Mutations in an antibody Fv directed at a Campylobacter avium DUF493 domain protein

The target is a DUF493 domain protein from Campylobacter avium: MLNLNEIKQEPIINYPISWDYKLIVKKDVDVSVLVKKVLKQREFKLTQTNSSKNGKYVSYLATITVIDKDDRLRLFDEFKKLCDFVI

The starting Fv, with its heavy chain (HC) and light chain (LC) each numbered sequentially, is: VH: QVQLVQSGAEVKKPGASVKVSCKGSGYDISRYPLHWVRQAPGQRLEWIGEIFARFDMIKYNQKFKGRVTLTVDISASTAYMELSSLRSEDTAVYYCARIIYIGDDYSSIWGQGTLVTVSS VL: DVVMTQSPLSLPVTPGEPASISCRSSQSLQPSNALPNLNWYLQKPGQSPQLLIYGISNRASGVPDRFSGSGSGTDFTLKISRVEAEDVGVYYCMQSLQGLWTFGQGTKVEIK

The predicted pose of the binder on its target:
Amino acid sequence: MLNLNEIKQEPIINYPISWDYKLIVKKDVDVSVLVKKVLKQREFKLTQTNSSKNGKYVSYLATITVIDKDDRLRLFDEFKKLCDFVI
Amino acid sequence: QVQLVQSGAEVKKPGASVKVSCKGSGYDISRYPLHWVRQAPGQRLEWIGEIFARFDMIKYNQKFKGRVTLTVDISASTAYMELSSLRSEDTAVYYCARIIYIGDDYSSIWGQGTLVTVSS
Amino acid sequence: DVVMTQSPLSLPVTPGEPASISCRSSQSLQPSNALPNLNWYLQKPGQSPQLLIYGISNRASGVPDRFSGSGSGTDFTLKISRVEAEDVGVYYCMQSLQGLWTFGQGTKVEIK
């Protein structure tokens, strides 16, 4: 088996499932407001995980139960519009 | 092709420092988190830390806090792991790795490893 | 810190036999985080680690379907339905809860 991990692949995921989005925003952004804007009435868990050495950025982990692939990718795209980075 | 290419093997004496390089080829190494992992002979893999240079974010395994420094030269697309006050227990192969899961894209890329030998 | 404990640590096999590797975590890895919280890596002799399974049960691209992962909570299993000669190496489970990585001790699979 050569280096199989260099080939892009579609994950096999059994929905519904709890999903973590790693969000990076500027320090002055109210991340709770941002996440509520995307999730509206959906339940989520939000935890601050890191901050940059210069204090300009903060990272968060947003945990949500996603119901299918379209839901997961739609949320990713929504966070991508509002955050400096999302995984 | 996207690759992580590491510097060559090093032999050091106890008390010295070592600086291992990891060059991103085919992509800008600063745009994604980069991890450092080591493996002593016959031992498990051990995570050292993570650097996300674009956002100046660094995370260290507490075991190494105070002895390890992670940096990136963005213009050279090259990451560095420096370990100071070397001991014989630091003899290991040191790896850099990029693991990305973004949307539907998944990628796991590891450098070839750098053997660091600490001996008197 | 999350401790990962593998068993067995050494697994000699005959080609064509099934193999099973257990991994236990000191903290629950389920159900709040699907990916990439529990992963399996294969390190073939003289090579860097390669991702085999991510998110408990998802095979990396090109990984044969004889490899399967399962488990929940604190107990996870990697199975090889029929071991082939190219499957030799050291298998590691790895957790990445909150972005902090810990690996199991490794299970050395070799042909007896």

All structures and binding effects described here are model predictions, and experiments might show otherwise.

The first variant combines HC Y106L with LC P31G and ranks lower than the starting design, which remains the baseline. HC Y106, in CDR-H3, only grazes target I7, K8 and Q9, and leucine makes no lasting contact; neither does proline or glycine at LC 31. Nearby, HC I102 leaves target F76 and HC G103 loses its backbone hydrogen bond to target R72, suggesting an indirect disturbance of CDR-H3.

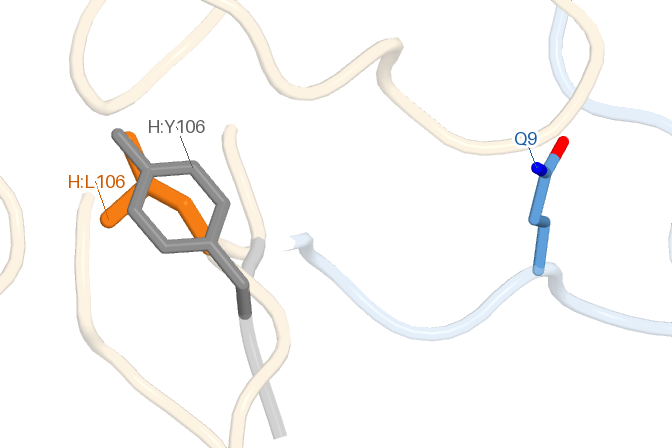
HC Y106L beside target Q9, with the old side chain in gray, the new one in orange and the target in blue. Each close-up shows one of several predicted models, with close polar atoms joined by dashes; the discussion ignores those that don't recur across predictions.

HC G103D with LC N37F is predicted to be neutral and is not retained. The aspartate trades the glycine's backbone hydrogen bond to target R72 for a marginal contact with target K8, while LC 37 stays out of the interface. HC I102 again leaves target F76, so these two losses alone probably do not explain the previous result.

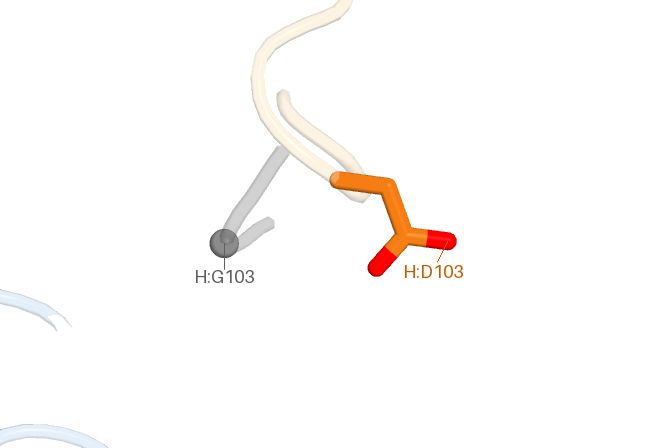
HC G103D, with the old binder superposed on the new pose and no target residue near enough to draw.

Pairing HC F52W with HC F55I in CDR-H2 gives a poorer predicted binder. The tryptophan keeps target I24 and F85 and also reaches I87, whereas the isoleucine keeps target I24, Y57 and F85 but loses D84. The pose shifts, and HC Y32 parts from target F85. The original phenylalanines may fit this largely hydrophobic strand surface better, and both stay.

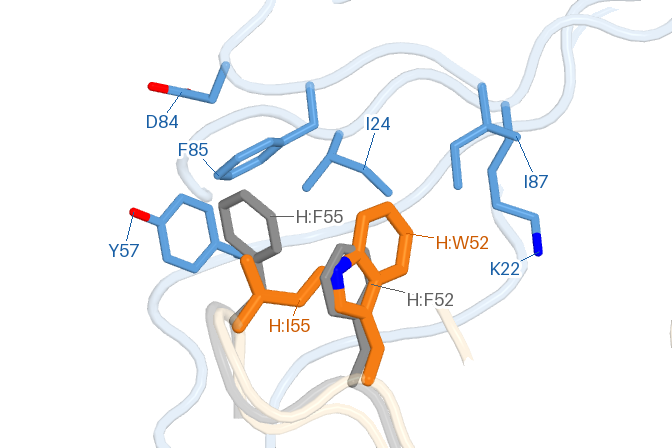
HC F52W and HC F55I with target K22, I24, Y57, D84, F85 and I87.

With HC Y32L and HC D105F, the modelled interface improves, and this variant becomes the baseline. HC 32, in CDR-H1, moves from target F85 to L2 and L4. HC 105 gives up a salt bridge to target K8, and its new ring lies against E6 and K8. Both mutations put nonpolar surface against the target's N-terminal segment, which may outweigh the lost charge pair, although their contributions cannot be separated.

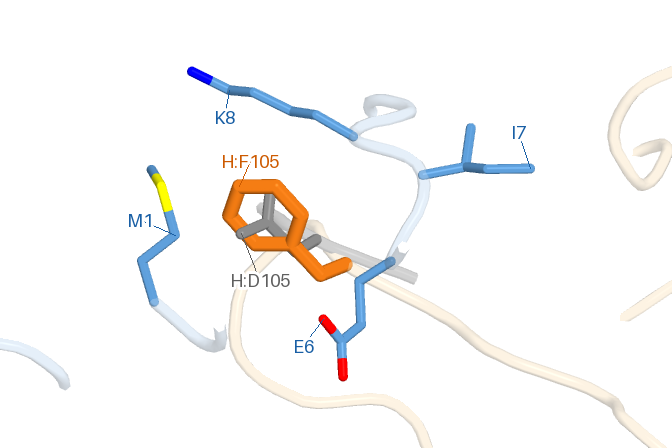
HC D105F with target M1, E6, I7 and K8.

The variant carrying LC A34S and LC S57L ranks higher, and both mutations are carried forward. In CDR-L1, the alanine only brushes target I17, while serine rests against target W19 and D20. In CDR-L2, leucine reaches target I12, where the original serine has no stable partner. Either the closer fit of CDR-L1 or the new hydrophobic pairing could account for the gain.

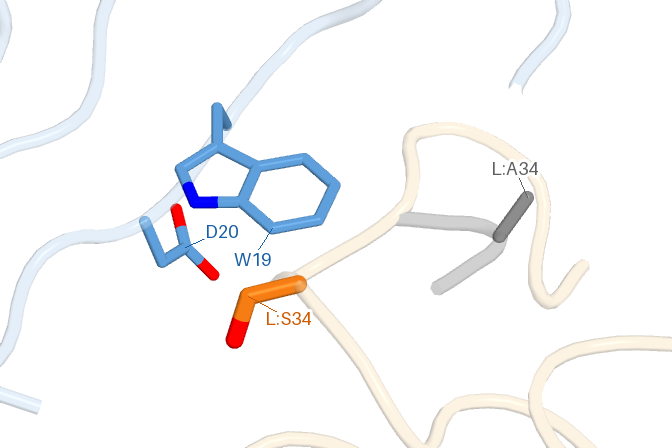
LC A34S with target W19 and D20, the old binder superposed on the new pose.

HC I100F alone leaves the ranking essentially unchanged, so isoleucine stays. This CDR-H3 position switches from target I87 to E6, while HC I102 picks up target I87, which may compensate.

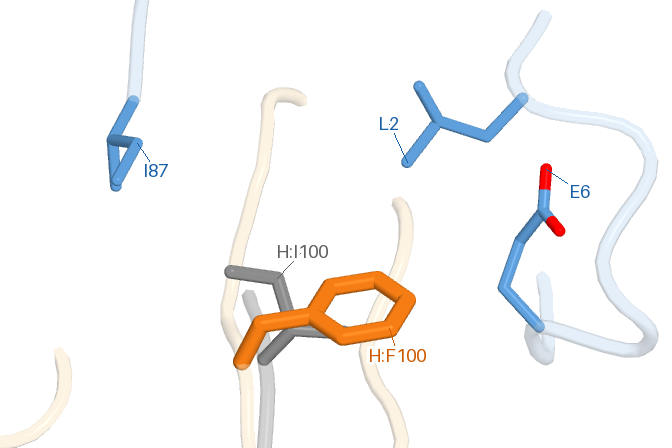
HC I100F with target L2, E6 and I87.

HC R54K is predicted to be neutral and is not adopted. The CDR-H2 arginine only skims target D84 and F85, and lysine makes no persistent contact, so there appears to be little to lose.

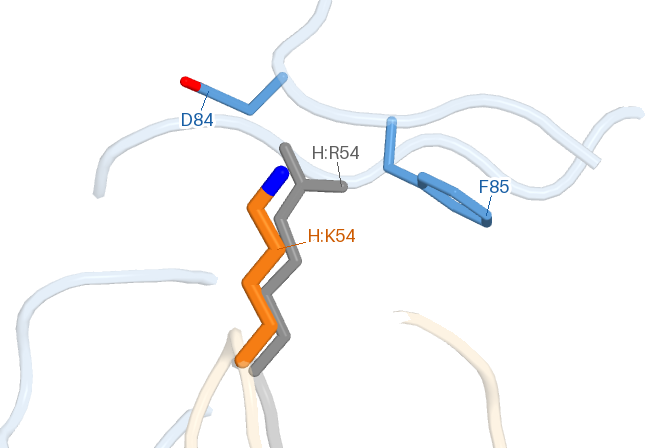
HC R54K with target D84 and F85.

Introducing HC Y27M and HC F55M produces a variant that ranks level with the baseline, which is kept. HC 27 loses its contact with target L4, but methionine at HC 55 still meets target I24, Y57, D84 and F85. A long, flexible hydrophobic side chain thus seems able to stand in for the ring.

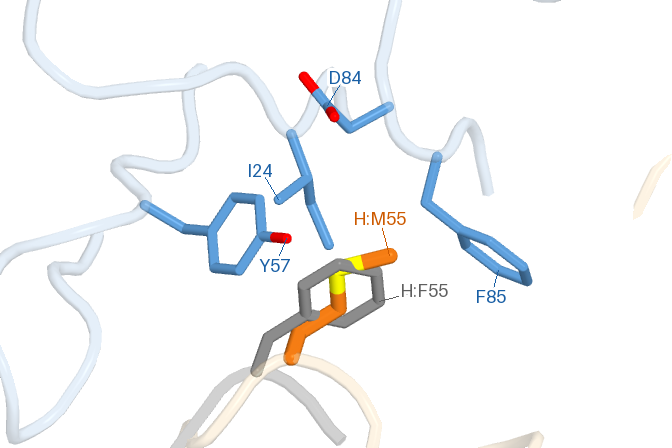
HC F55M with target I24, Y57, D84 and F85.

HC F55G together with HC D104L is predicted to be strongly deleterious. Glycine leaves only glancing contacts where the phenylalanine covers target I24, Y57, D84 and F85. At HC 104, leucine retains target L73 but loses the aspartate's salt bridge to R72, backbone hydrogen bond with Q9 and packing against E10 and P11. The pose shifts, plausibly because two separate anchors weaken at once.

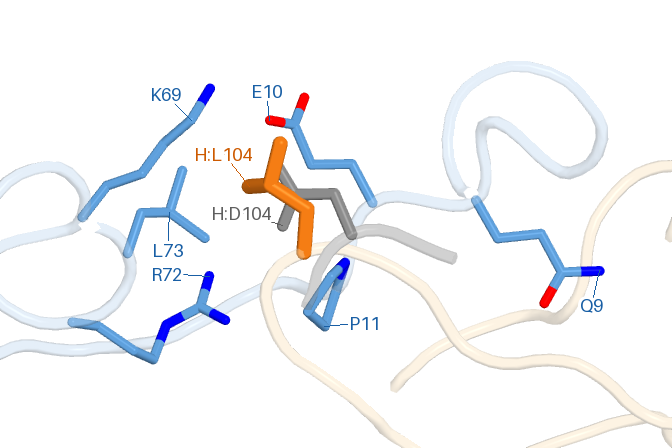
HC D104L with target Q9, E10, P11, K69, R72 and L73.

On its own, HC F55A ranks lower. Alanine still touches target I24 and F85 but cannot reach Y57 or D84, and new contacts from neighbouring CDR-H2 residues do not make up the difference. This single mutation shows that the modelled interface benefits from the phenylalanine, probably because it spans the whole patch.

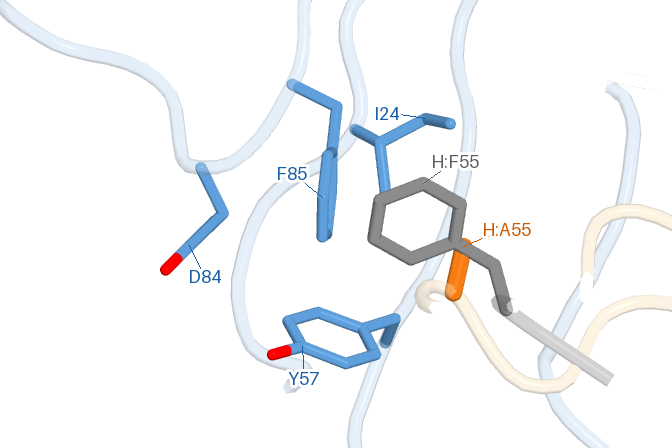
HC F55A with target I24, Y57, D84 and F85.

LC L57Y makes neither a better nor a poorer predicted binder, and the baseline keeps leucine. Both side chains lie against target I12, suggesting that either an aliphatic or an aromatic surface serves here.

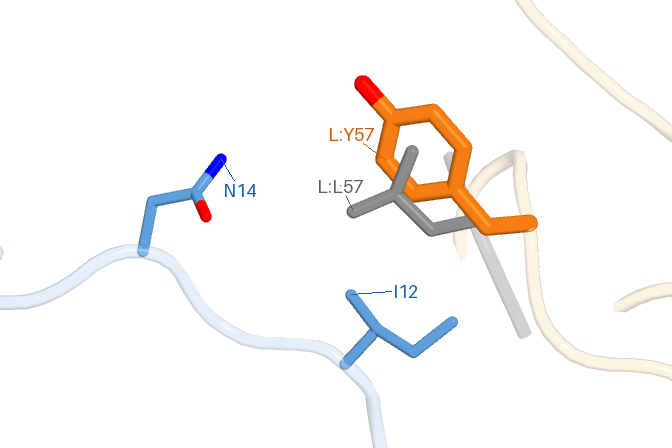
LC L57Y with target I12 and N14.

When HC I102V is combined with HC D104L, the modelled interface deteriorates. The shorter valine loses target F76 and F85 and only grazes L2. Leucine at HC 104 again holds only target L73, without the R72 salt bridge or the Q9 backbone bond. Removing the negative charge near target E10 evidently does not offset these losses, though either mutation could be responsible.

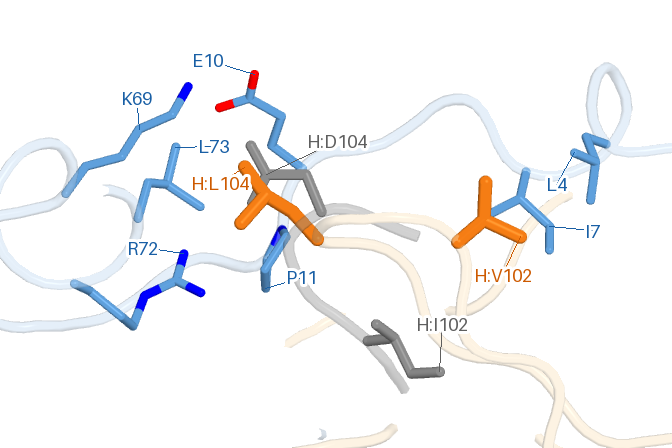
HC I102V and HC D104L with target L4, I7, E10, P11, K69, R72 and L73.

LC P36S is predicted to be beneficial and enters the baseline. Neither proline nor serine makes a stable target contact, but elsewhere in CDR-L1, LC S32 gains a hydrogen bond to target D20 and LC N33 pairs its backbone with that of D20. Removing the proline's constraint may let the loop settle against this target strand.

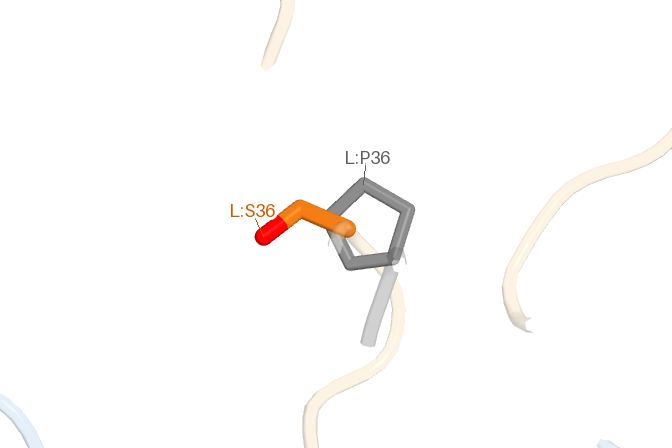
LC P36S, with no target residue near enough to draw.

HC D104W with HC F105K ranks lower than this new baseline. Tryptophan reaches target F76 but forfeits the R72 salt bridge, and its backbone pairs with target I7 instead of Q9. Lysine contacts target L4 and E6, where phenylalanine covers E6, I7 and K8. The backbone partner of HC Y106 also moves, from target I7 to N5, so the target's N-terminal segment appears to slip by two residues along CDR-H3.

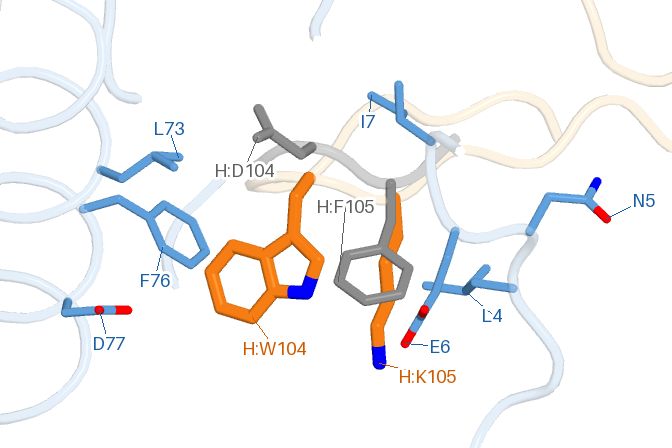
HC D104W and HC F105K with target L4, N5, E6, I7, L73, F76 and D77.

The combination of HC F55N and LC L35E yields a far poorer predicted binder. In the baseline, HC F55 covers target I24, Y57, D84 and F85, and LC L35 sits against target P11 and W19. The variant cannot be placed reliably on the target, so its contacts are unknown. Putting polar or charged groups on two largely hydrophobic patches is a likely cause.

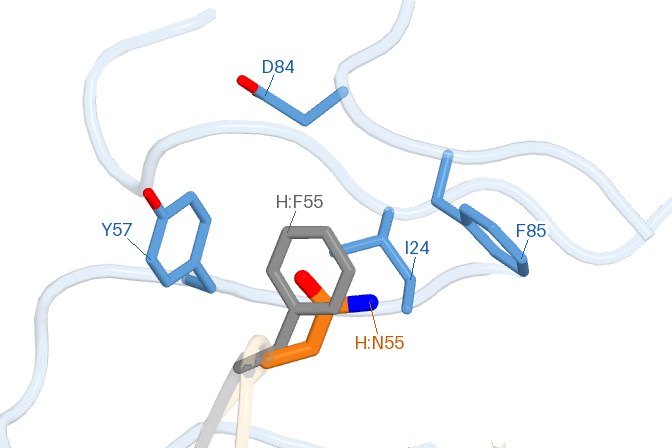
HC F55N with target I24, Y57, D84 and F85, the variant superposed on the earlier design's pose.

With HC D56E and LC Y54H, the modelled interface deteriorates. Glutamate keeps the backbone pairing with target K53 and still contacts N54, but loses the aspartate's packing on K53 and its further hydrogen bonds to the backbone of both residues. The shorter side chain may suit this target loop better. Histidine at framework position LC 54 preserves the hydrogen bond to target Q9 and adds packing there, though it may still share in the decline.

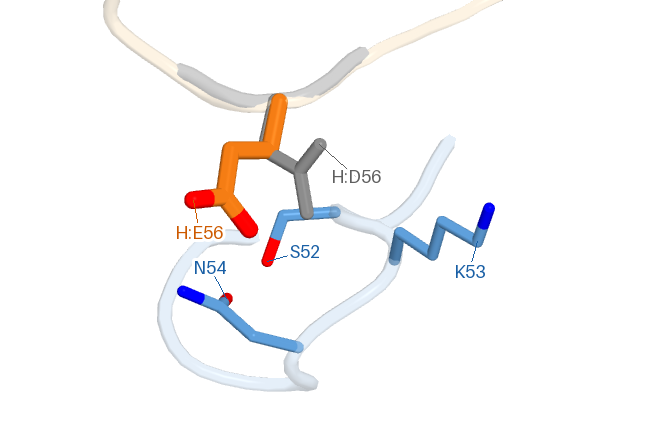
HC D56E with target S52, K53 and N54.

HC R98I plus LC S32N ranks far lower. Isoleucine, at the base of CDR-H3, loses the arginine's hydrogen bond to the backbone of target L4, and asparagine only brushes target D20, to which serine hydrogen bonds. The pose shifts, and HC D56 loses bonds to the backbone of target K53 and N54. One or both of the original residues may therefore help orient the whole Fv.

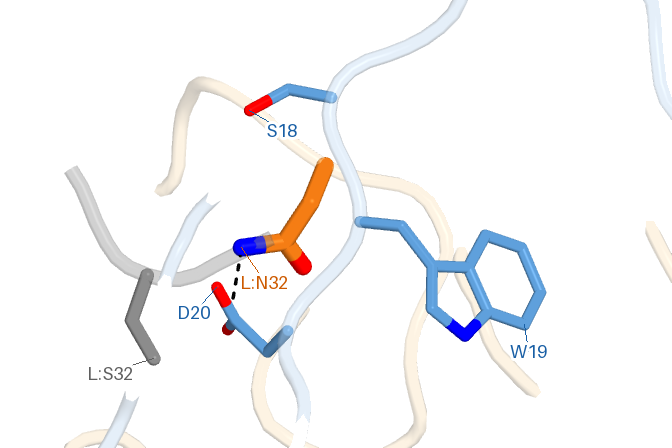
LC S32N with target S18, W19 and D20, the old binder superposed on the new pose.

The best design overall carries HC Y32L, HC D105F, LC A34S, LC P36S and LC S57L. It ranks far higher than the starting design, and its interface is predicted with confidence.

Its sequence is: VH: QVQLVQSGAEVKKPGASVKVSCKGSGYDISRLPLHWVRQAPGQRLEWIGEIFARFDMIKYNQKFKGRVTLTVDISASTAYMELSSLRSEDTAVYYCARIIYIGDFYSSIWGQGTLVTVSS VL: DVVMTQSPLSLPVTPGEPASISCRSSQSLQPSNSLSNLNWYLQKPGQSPQLLIYGILNRASGVPDRFSGSGSGTDFTLKISRVEAEDVGVYYCMQSLQGLWTFGQGTKVEIK

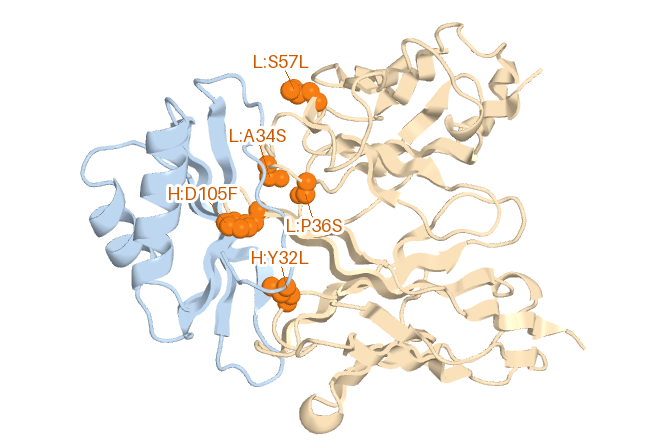
The final complex, with the target in pale blue, the binder in pale orange and the side chains that differ from the start as orange spheres.

Against this target, the predictions favor large hydrophobic side chains over the strand surface around target I24, Y57 and F85, supplied by HC F52, F55 and M57. Methionine appears tolerated at HC 55, whereas variants with a small, β-branched or polar residue there rank lower. Further nonpolar contacts come from HC I102 on target F76 and F85, HC F105 along target E6 to K8, LC L35 on target P11 and W19, and leucine or tyrosine at LC 57 on target I12.

The favored polar residues are HC D104 opposite target R72, HC D56 at the target K53–N54 loop, HC R98 at the backbone of target L4 and LC S32 at target D20, although the evidence for each comes from paired mutations. The predictions also favor backbone pairing of HC D104 and Y106 with target Q9 and I7, and serine over proline at LC 36, which seems to let CDR-L1 pair with target D20. They disfavor stripping or polarizing the hydrophobic contacts, replacing HC D104 with a bulky nonpolar residue, and shifting the register of the target's N-terminal segment along CDR-H3.